# Mutating a nanobody against a head decoration protein

The target is a head decoration protein from Lactobacillaceae, or possibly one domain of it. The site of interest combines strands bearing aromatic and aliphatic side chains with loops rich in polar and charged ones.

Target sequence: MIETFGGTTQVLGNVMNKVAFPVQLNDAGITADANGKKIIPAGTPVGGAVDALQDETAVLGKVDDETAQGILEHDVDVTSGQGNGTLIVWGFVNELRIKDVTISDAVKTALKGRVTFIKRNPM

Starting nanobody: QVKLEESGGGLVQAGGSLRLSCAASGRTSSINSMGWFRQTPGKERELVAAIYGSDGATHYADSVKGRFTISRDNAKSTVYLQMNSLKPEDTAVYYCAALDLEEEFIYWGPGTQVTVSS

Predicted complex (target, then binder):
Amino acid sequence: MIETFGGTTQVLGNVMNKVAFPVQLNDAGITADANGKKIIPAGTPVGGAVDALQDETAVLGKVDDETAQGILEHDVDVTSGQGNGTLIVWGFVNELRIKDVTISDAVKTALKGRVTFIKRNPM
Amino acid sequence: QVKLEESGGGLVQAGGSLRLSCAASGRTSSINSMGWFRQTPGKERELVAAIYGSDGATHYADSVKGRFTISRDNAKSTVYLQMNSLKPEDTAVYYCAALDLEEEFIYWGPGTQVTVSS
């Protein structure tokens, strides 16, 4: 239960620090873990032949180059071959909160003007 | 605090042009990027154009490339969207947004209506 100050329940949307959209993810390049699960980690850059900002049917996959369209907000289970994720297309991504992914310079260049990568408030 | 005010919206015939302006006021020294989004009823806001940081790199949605141009003044507190060759599909509420690096926060304007008649 969320207690609200002043007696009003406030569910703040996720637009405070980002603009993000639903996206479909494929399993290209994703190997199963010890439990047989294929997980694309949060913070992974993704892209594909179809621009997800222009076509909601786009299916994106892991990339590490200039073809990146955005950054996954959360882990995505793609064990079945595809999964639903959330694509950050404008806002801040804190690299110190990304556990299993290194963001390449090519990705940072591709997302310049949209995603700002920061290293602040170490955890 | 940063306040954003859009202007320049209105009604225009297809093939025509409009120029949107967005003035940022208040504590603007930490604004990193500014951009324009648009929204039609029942759809999510889509990024139209953005201008980045000190080097002025730009990004455009594919649907507006070659028709729209984002620019900013020397003080980097006002951005413009020149919209040429307008189509009925460009009809939307246009929102200015500013990304504040120190606050790690996005400020939004109230929006301005653009209506393109056929």
């Amino acid at each position: 239960m969320i207690e609200t100050f002043g007696g009003t329940t406030q569910v703040l949307g996720n637009v405070m620090n980002k603009v993000a959209f639903p996206v479909q993810l494929n399993d290209a390049g994703i190997t199963a873990d010890a439990n047989g699960k294929k997980i694309i980690p949060a913070g992974t850059p993704v892209g594909g032949a179809v621009d997800a900002l222009q076509d909601e049917t786009a299916v994106l996959g892991k990339v590490d180059d200039e073809t990146a369209q955005g950054i996954l907000e959360h882990d995505v289970d793609v064990t079945s071959g595809q999964g639903n994720g959330t694509l950050i297309v404008w806002g801040f991504v804190n690299e110190l909160r990304i556990k299993d992914v290194t963001i390449s310079d090519a990705v940072k260049t591709a997302l310049k003007g949209r995603v700002t990568f920061i290293k602040r408030n170490p955890m | 605090q940063v306040k954003l005010e859009e202007s320049g919206g209105g009604l225009v015939q297809a093939g025509g042009s409009l120029r949107l302006s967005c003035a940022a006021s208040g504590r603007t020294s930490s604004i990193n990027s500014m951009g324009w989004f648009r929204q039609t009823p029942g759809k999510e806001r889509e990024l139209v154009a953005a201008i980045y940081g000190s080097d002025g790199a730009t990004h455009y949605a594919d649907s507006v490339k070659g028709r729209f141009t984002i620019s900013r003044d020397n003080a980097k507190s006002t951005v413009y969207l020149q919209m040429n060759s307008l189509k009925p599909e460009d009809t939307a509420v246009y929102y200015c947004a500013a990304l504040d690096l120190e606050e790690e926060f996005i400020y939004w304007g109230p929006g301005t209506q653009v209506t393109v008649s056929s």

Every structure, gain and loss described here is computed rather than measured. Numbering runs sequentially along each chain, not by an antibody scheme. Each trial mutates the parent, the best binder so far, and the first parent has no reliably predicted position on the target.

## Trial 1: p.Tyr52Arg and p.Phe105His

Arginine in CDR2 and histidine in CDR3 together rank lower than the parent. Both replace aromatic side chains with more polar ones, but neither design docks reliably enough to explain the result.

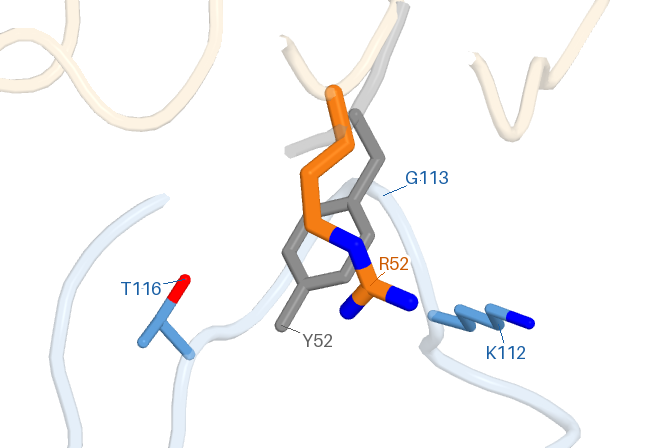
Mutation p.Tyr52Arg, with the old side chain gray, the new one orange, and target Lys112, Gly113 and Thr116 blue. These views use one predicted model apiece and draw its polar contacts as dashes; the text follows the consensus of the predictions, so the two can differ.

## Trial 2: p.Ala97Tyr and p.Glu102Trp

With tyrosine and tryptophan in CDR3, the design comes out behind in the prediction. The loop gains bulk and loses a negative charge, and its placement stays uncertain.

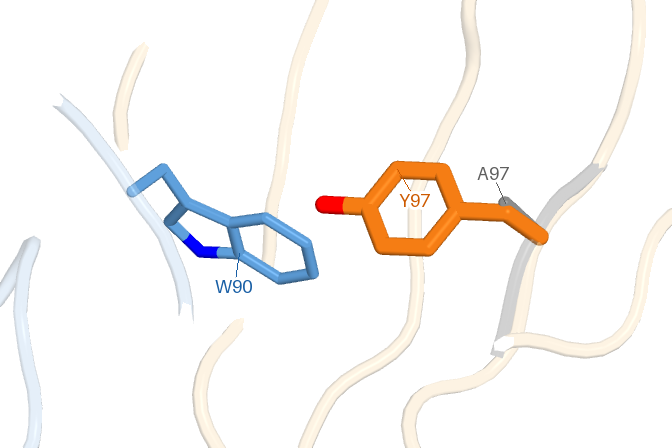
Mutation p.Ala97Tyr and target Trp90, with the old binder laid onto the new pose.

## Trial 3: p.Ser33Asp and p.Asp55Asn

Aspartate in CDR1 with asparagine in CDR2 ranks lower. In effect a negative charge moves between loops, with no dependable contacts to interpret.

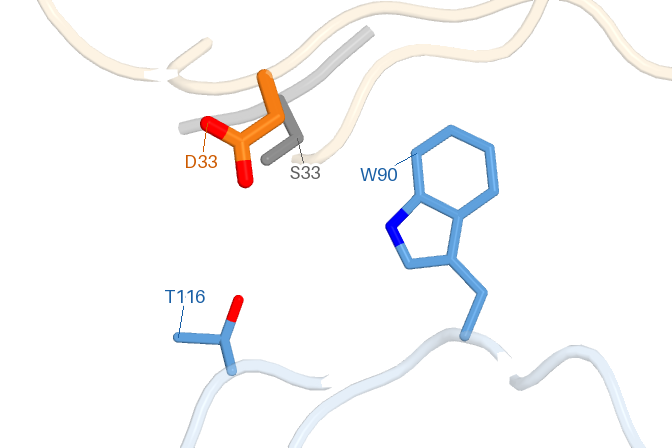
Mutation p.Ser33Asp with target Trp90 and Thr116.

## Trial 4: p.Gly35Ile and p.Asp100Tyr

The prediction puts isoleucine in CDR1 plus tyrosine in CDR3 behind the parent. Both add hydrophobic bulk without settling where the binder sits.

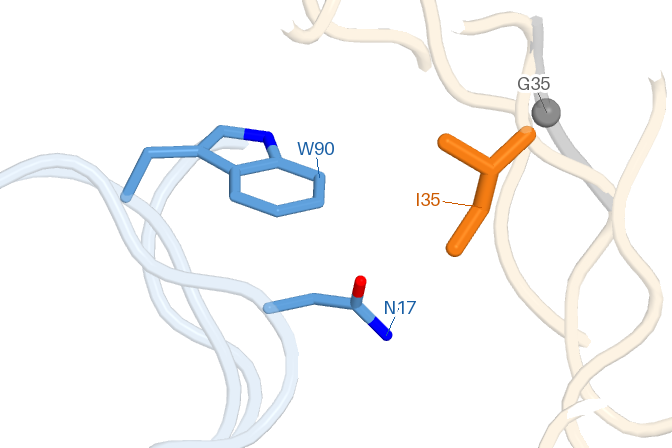
Mutation p.Gly35Ile with target Asn17 and Trp90, the old binder overlaid on the new pose.

## Trial 5: p.Ala97Trp and p.Glu102Asp

Tryptophan and aspartate in CDR3 rank lower. Two losing pairs now share a large ring at binder position 97, which may suggest limited room, although neither gives a trustworthy structure.

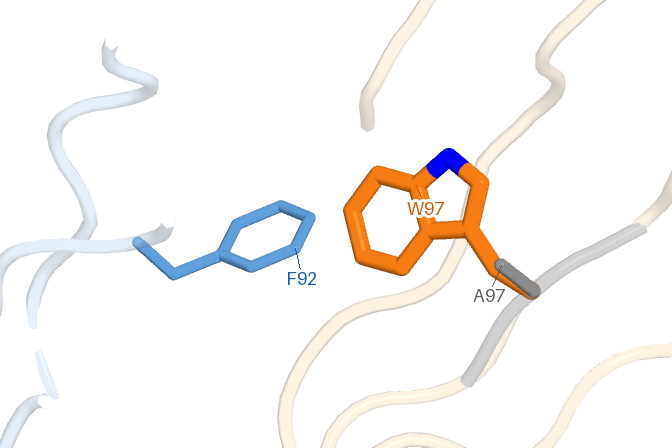
Mutation p.Ala97Trp with target Phe92, the old binder overlaid on the new pose.

## Trial 6: p.Leu99Ile and p.Phe105Lys

Placing isoleucine and lysine in CDR3 leaves the design behind in the prediction. One moves a branch toward the backbone and the other adds positive charge. Docking remains too uncertain to show which matters.

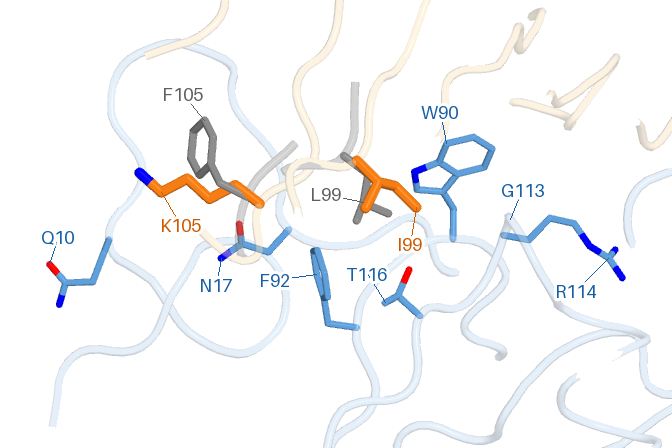
Mutations p.Leu99Ile and p.Phe105Lys with target residues including Asn17, Trp90 and Phe92.

## Trial 7: p.Gly53Leu and p.Phe105Leu

With a new leucine in both CDR2 and CDR3, the design comes out ahead in the prediction and becomes the parent.

The binder now has a credible placement. Its Leu105 grazes target Phe92, while Leu53 makes no consistent contact. Replacing glycine may stiffen CDR2, or leucine may fit CDR3 better than a rigid ring, but these sparse contacts establish neither.

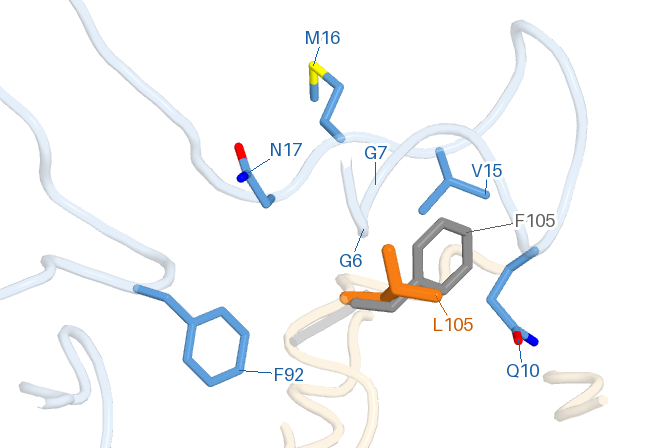
Mutation p.Phe105Leu with target residues including Val15, Met16, Asn17 and Phe92.

## Trial 8: p.Asp100Tyr and p.Glu104Gln

Exchanging two CDR3 acids for tyrosine and glutamine ranks far lower.

In the parent, Asp100 only brushes target Phe92, whereas Glu104 lies against target Phe92 and Ile118 and forms a salt bridge with Arg120. Glutamine has a similar shape but no charge, which could explain why the variant loses its defined placement. The tyrosine may also contribute.

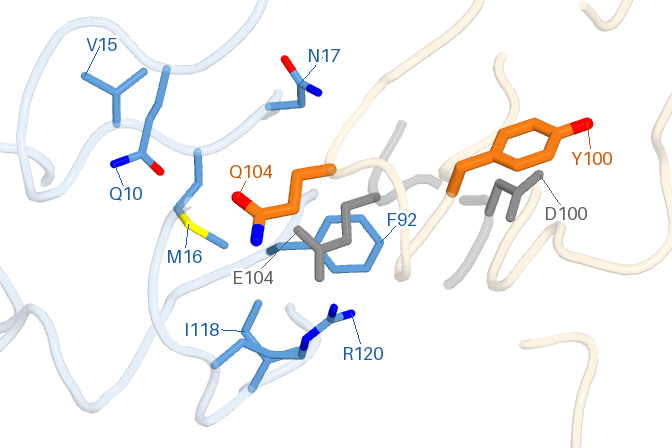
Mutations p.Glu104Gln and p.Asp100Tyr with target residues including Phe92, Ile118 and Arg120.

## Trial 9: p.Ser29Phe and p.Tyr52His

Phenylalanine in CDR1 and histidine in CDR2 rank higher, and both are carried forward.

Binder position 29 has no lasting target contact before or after. His52 rests against target Lys112 and Gly113, as tyrosine does. A smaller ring seems sufficient there, but the contacts do not explain the gain.

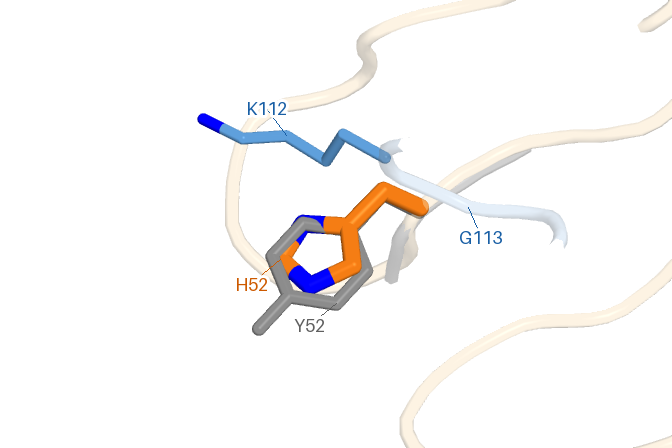
Mutation p.Tyr52His with target Lys112 and Gly113.

## Trial 10: p.Ser33Thr and p.Leu105Asn

Threonine in CDR1 with asparagine in CDR3 comes out far behind in the prediction.

Binder Ser33 hydrogen-bonds to the backbone of target Gly113. Threonine lies against Gly113 and Trp90 without that bond, and binder His52 loses its Gly113 contact, so the extra methyl may crowd this spot. Binder Asn105 trades leucine's light contacts with target Met16, Asn17 and Phe92 for a hydrogen bond to Asn17, which does not rescue the pair.

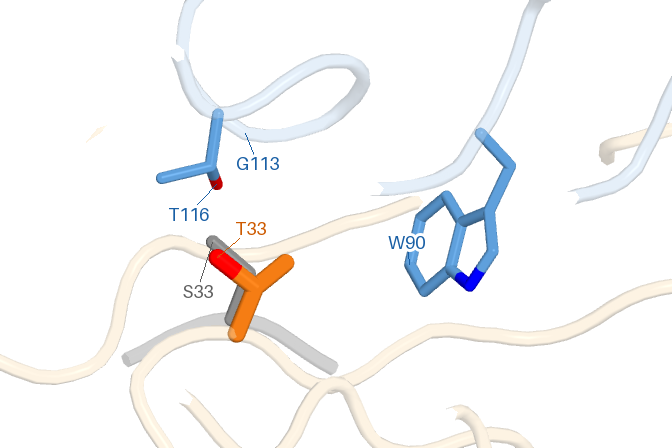
Mutation p.Ser33Thr with target Trp90, Gly113 and Thr116.

## Trial 11: p.Asp55Ser and p.Ala98Met

The variant with serine in CDR2 and methionine in CDR3 ranks far lower.

Binder Asp55 forms a salt bridge with target Lys112, which short, neutral serine scarcely reaches. Position 98 only skims target Trp90 as either residue. The lost charge pair is the more visible explanation, though methionine could also disturb its loop.

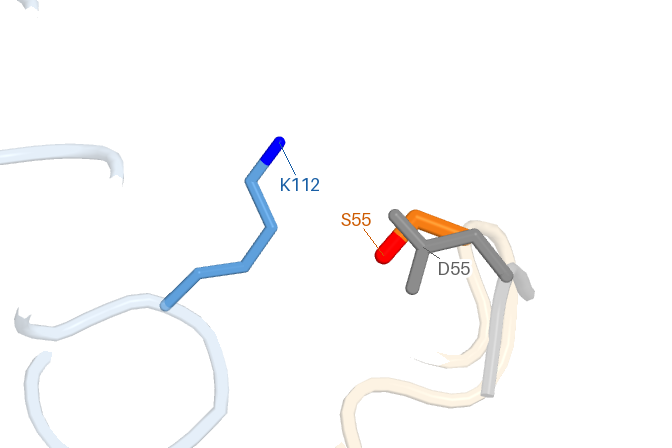
Mutation p.Asp55Ser with target Lys112.

## Trial 12: p.Asn32His and p.Ala50Asn

Histidine in CDR1 and asparagine in CDR2 fall behind in the prediction.

Binder Asn32 hydrogen-bonds to target Thr116, which histidine merely grazes. Asn50 keeps alanine's contact with target Trp90, reaches Arg114, and adds hydrogen bonds to Trp90 and the Gly113 backbone. Those additions may not repay the lost bond and the cost of stripping water from an amide.

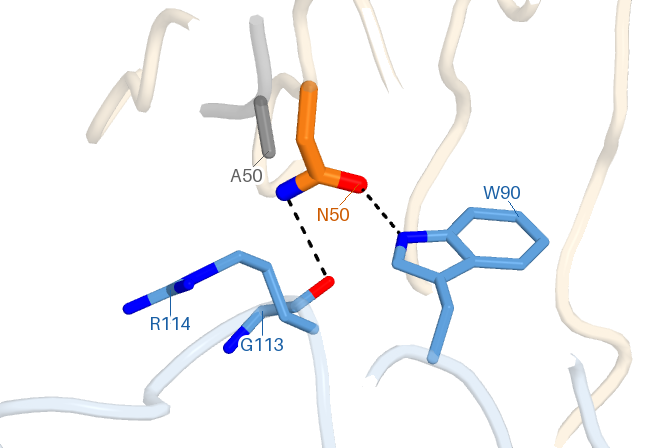
Mutation p.Ala50Asn with target Trp90, Gly113 and Arg114.

## Trial 13: p.Ser33Met and p.Gly35Met

Two methionines in CDR1 rank far lower.

The parent's Ser33 sits against target Gly113, and its Gly35 lightly touches Trp90. The variant no longer docks reliably, perhaps because long side chains cannot fit where the proteins approach so closely.

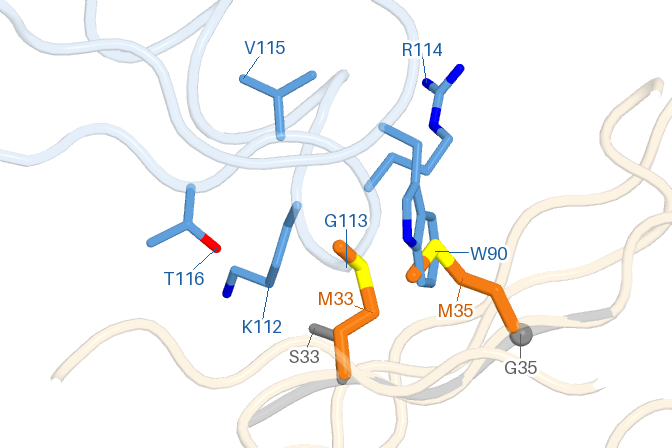
Mutations p.Ser33Met and p.Gly35Met laid onto the parent's pose, with target Trp90 and Lys112 through Thr116.

## Trial 14: p.Ser33Thr and p.Asp100Glu

Paired with glutamate in CDR3, threonine in CDR1 comes out far behind in the prediction.

Binder Glu100, like aspartate, just brushes target Phe92. Thr33 again meets target Trp90 and lacks the Gly113 hydrogen bond, while binder His52 again loses Gly113. The repetition casts suspicion on threonine without isolating it.

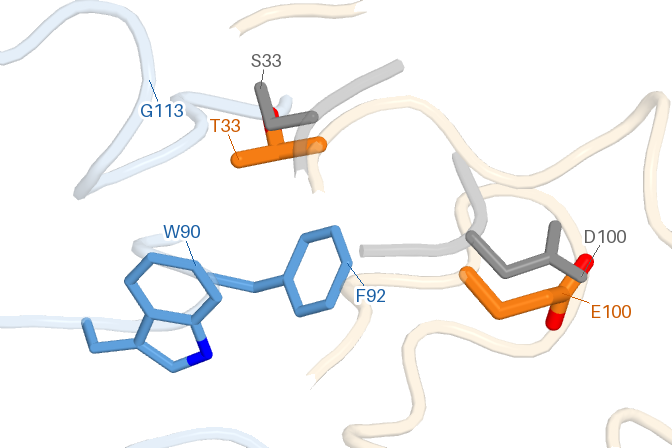
Mutations p.Ser33Thr and p.Asp100Glu with target Trp90, Phe92 and Gly113.

## Trial 15: p.Ser33Val and p.Ala97Gly

Valine in CDR1 plus glycine in CDR3 ranks far lower.

Binder Val33 contacts target Trp90 and Gly113 but has no hydroxyl for hydrogen bonding, and Gly97 gives up most of alanine's Trp90 contact. Binder Trp108 gains contact with that ring while Leu47 and Ala50 lose it, and His52 leaves target Gly113. These scattered changes suggest a shifted interface.

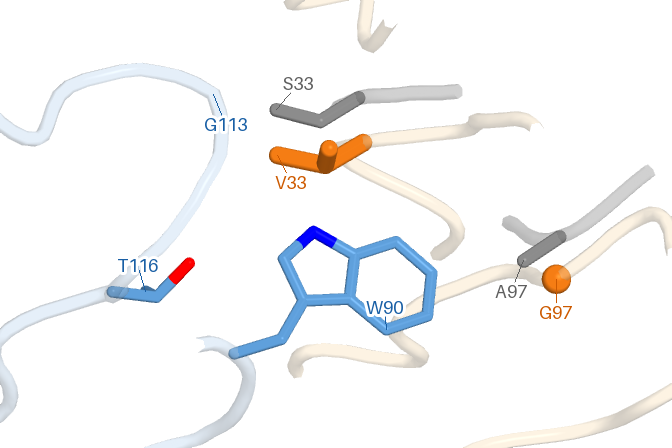
Mutations p.Ser33Val and p.Ala97Gly with target Trp90, Gly113 and Thr116.

## Trial 16: p.Ser33Tyr and p.His52Trp

The prediction places tyrosine in CDR1 with tryptophan in CDR2 far behind.

Binder Ser33 and His52 both rest on target Gly113, with His52 also against Lys112. Enlarging both plausibly overfills the space beside this loop, and the variant has no dependable placement.

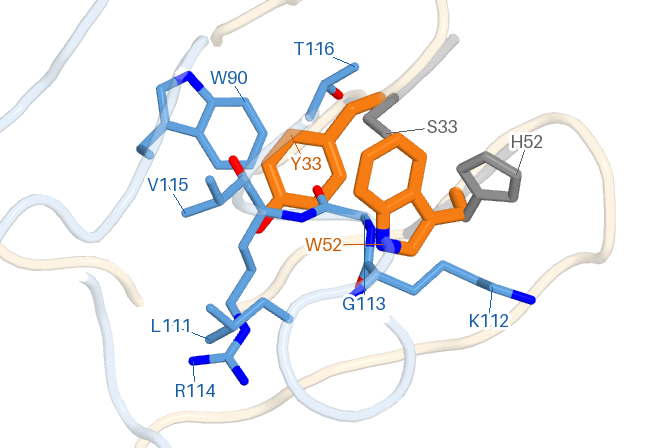
Mutations p.Ser33Tyr and p.His52Trp laid onto the parent's pose, with target Trp90 and Leu111 through Thr116.

## Trial 17: p.His59Phe and p.Ile106Ser

Phenylalanine in CDR2 and serine in CDR3 rank higher, and this variant becomes the parent.

Binder Phe59 loses histidine's hydrogen bond to target Arg114 but still lies against it and also reaches target Leu53, a suitable neighbor for a nonpolar ring. Ser106 gives up isoleucine's packing against target Met16, Asn17, Lys18 and Trp90, keeps the backbone hydrogen bond with Met16, and adds a hydrogen bond to Trp90.

Elsewhere, binder Leu101 meets target Phe92, Tyr107 meets target Val15, and Trp108 pairs its backbone with target Asn14. The smaller serine may let CDR3 settle closer, though either mutation could drive the gain. Binder Ala50 loses its Trp90 contact and Ser33 its Gly113 hydrogen bond, so size may matter more than that bond at position 33.

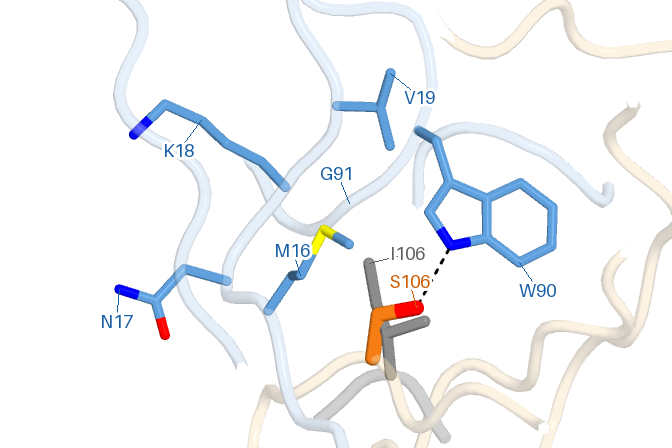
Mutation p.Ile106Ser with target Met16 through Val19, Trp90 and Gly91.

## Trial 18: p.Leu99Ile and p.Asp100Gly

With isoleucine and glycine in CDR3, the design comes out far behind in the prediction.

Binder Leu99 spans target Trp90, Gly91 and Phe92, while Asp100 hardly reaches Phe92. The variant cannot be placed reliably. Isoleucine's branching may spoil the fit, glycine may loosen the loop, or both.

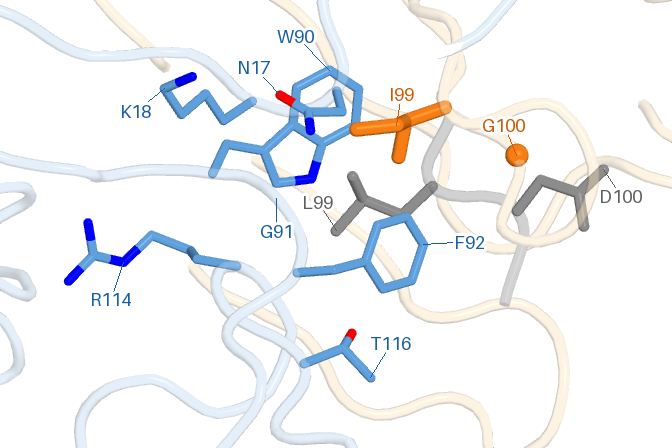
Mutations p.Leu99Ile and p.Asp100Gly with target residues including Trp90, Gly91 and Phe92.

## The resulting design

The best design comes from trial 17 and ranks far higher than the start, with a confidently predicted interface. It carries p.Ser29Phe, p.Tyr52His, p.Gly53Leu, p.His59Phe, p.Phe105Leu and p.Ile106Ser.

Final sequence: QVKLEESGGGLVQAGGSLRLSCAASGRTFSINSMGWFRQTPGKERELVAAIHLSDGATFYADSVKGRFTISRDNAKSTVYLQMNSLKPEDTAVYYCAALDLEEELSYWGPGTQVTVSS

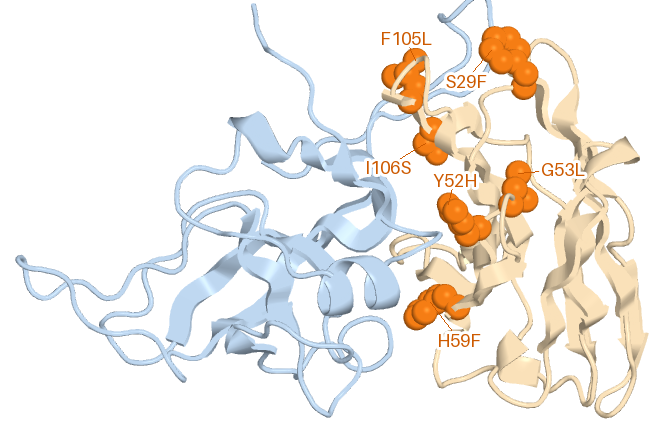
The final complex, with the target pale blue, the binder pale orange and mutated side chains as orange spheres.

## What this target wants

The predictions favor nonpolar cover for target Trp90 and Phe92, supplied by binder Phe37 and Leu47 in the framework and Ala97, Leu99 and Leu101 in CDR3. Binder residues 105 to 108 follow the target's Asn14 to Asn17 loop, with leucine at 105, a small polar residue at 106, and backbone hydrogen bonds from 106 and 108.

Around this core, the favored design keeps acids at 55 and 104 opposite target Lys112 and Arg120, and Asn32 bonded to target Thr116. Rings at binder positions 52 and 59 lie along the target's Lys112 to Arg114 loop.

The predictions argue against enlarging binder Ser33 or Gly35, neutralizing either salt bridge, or reshaping Ala97 and Leu99. Because every mutation is tested in a pair, each of these single-position preferences remains an inference.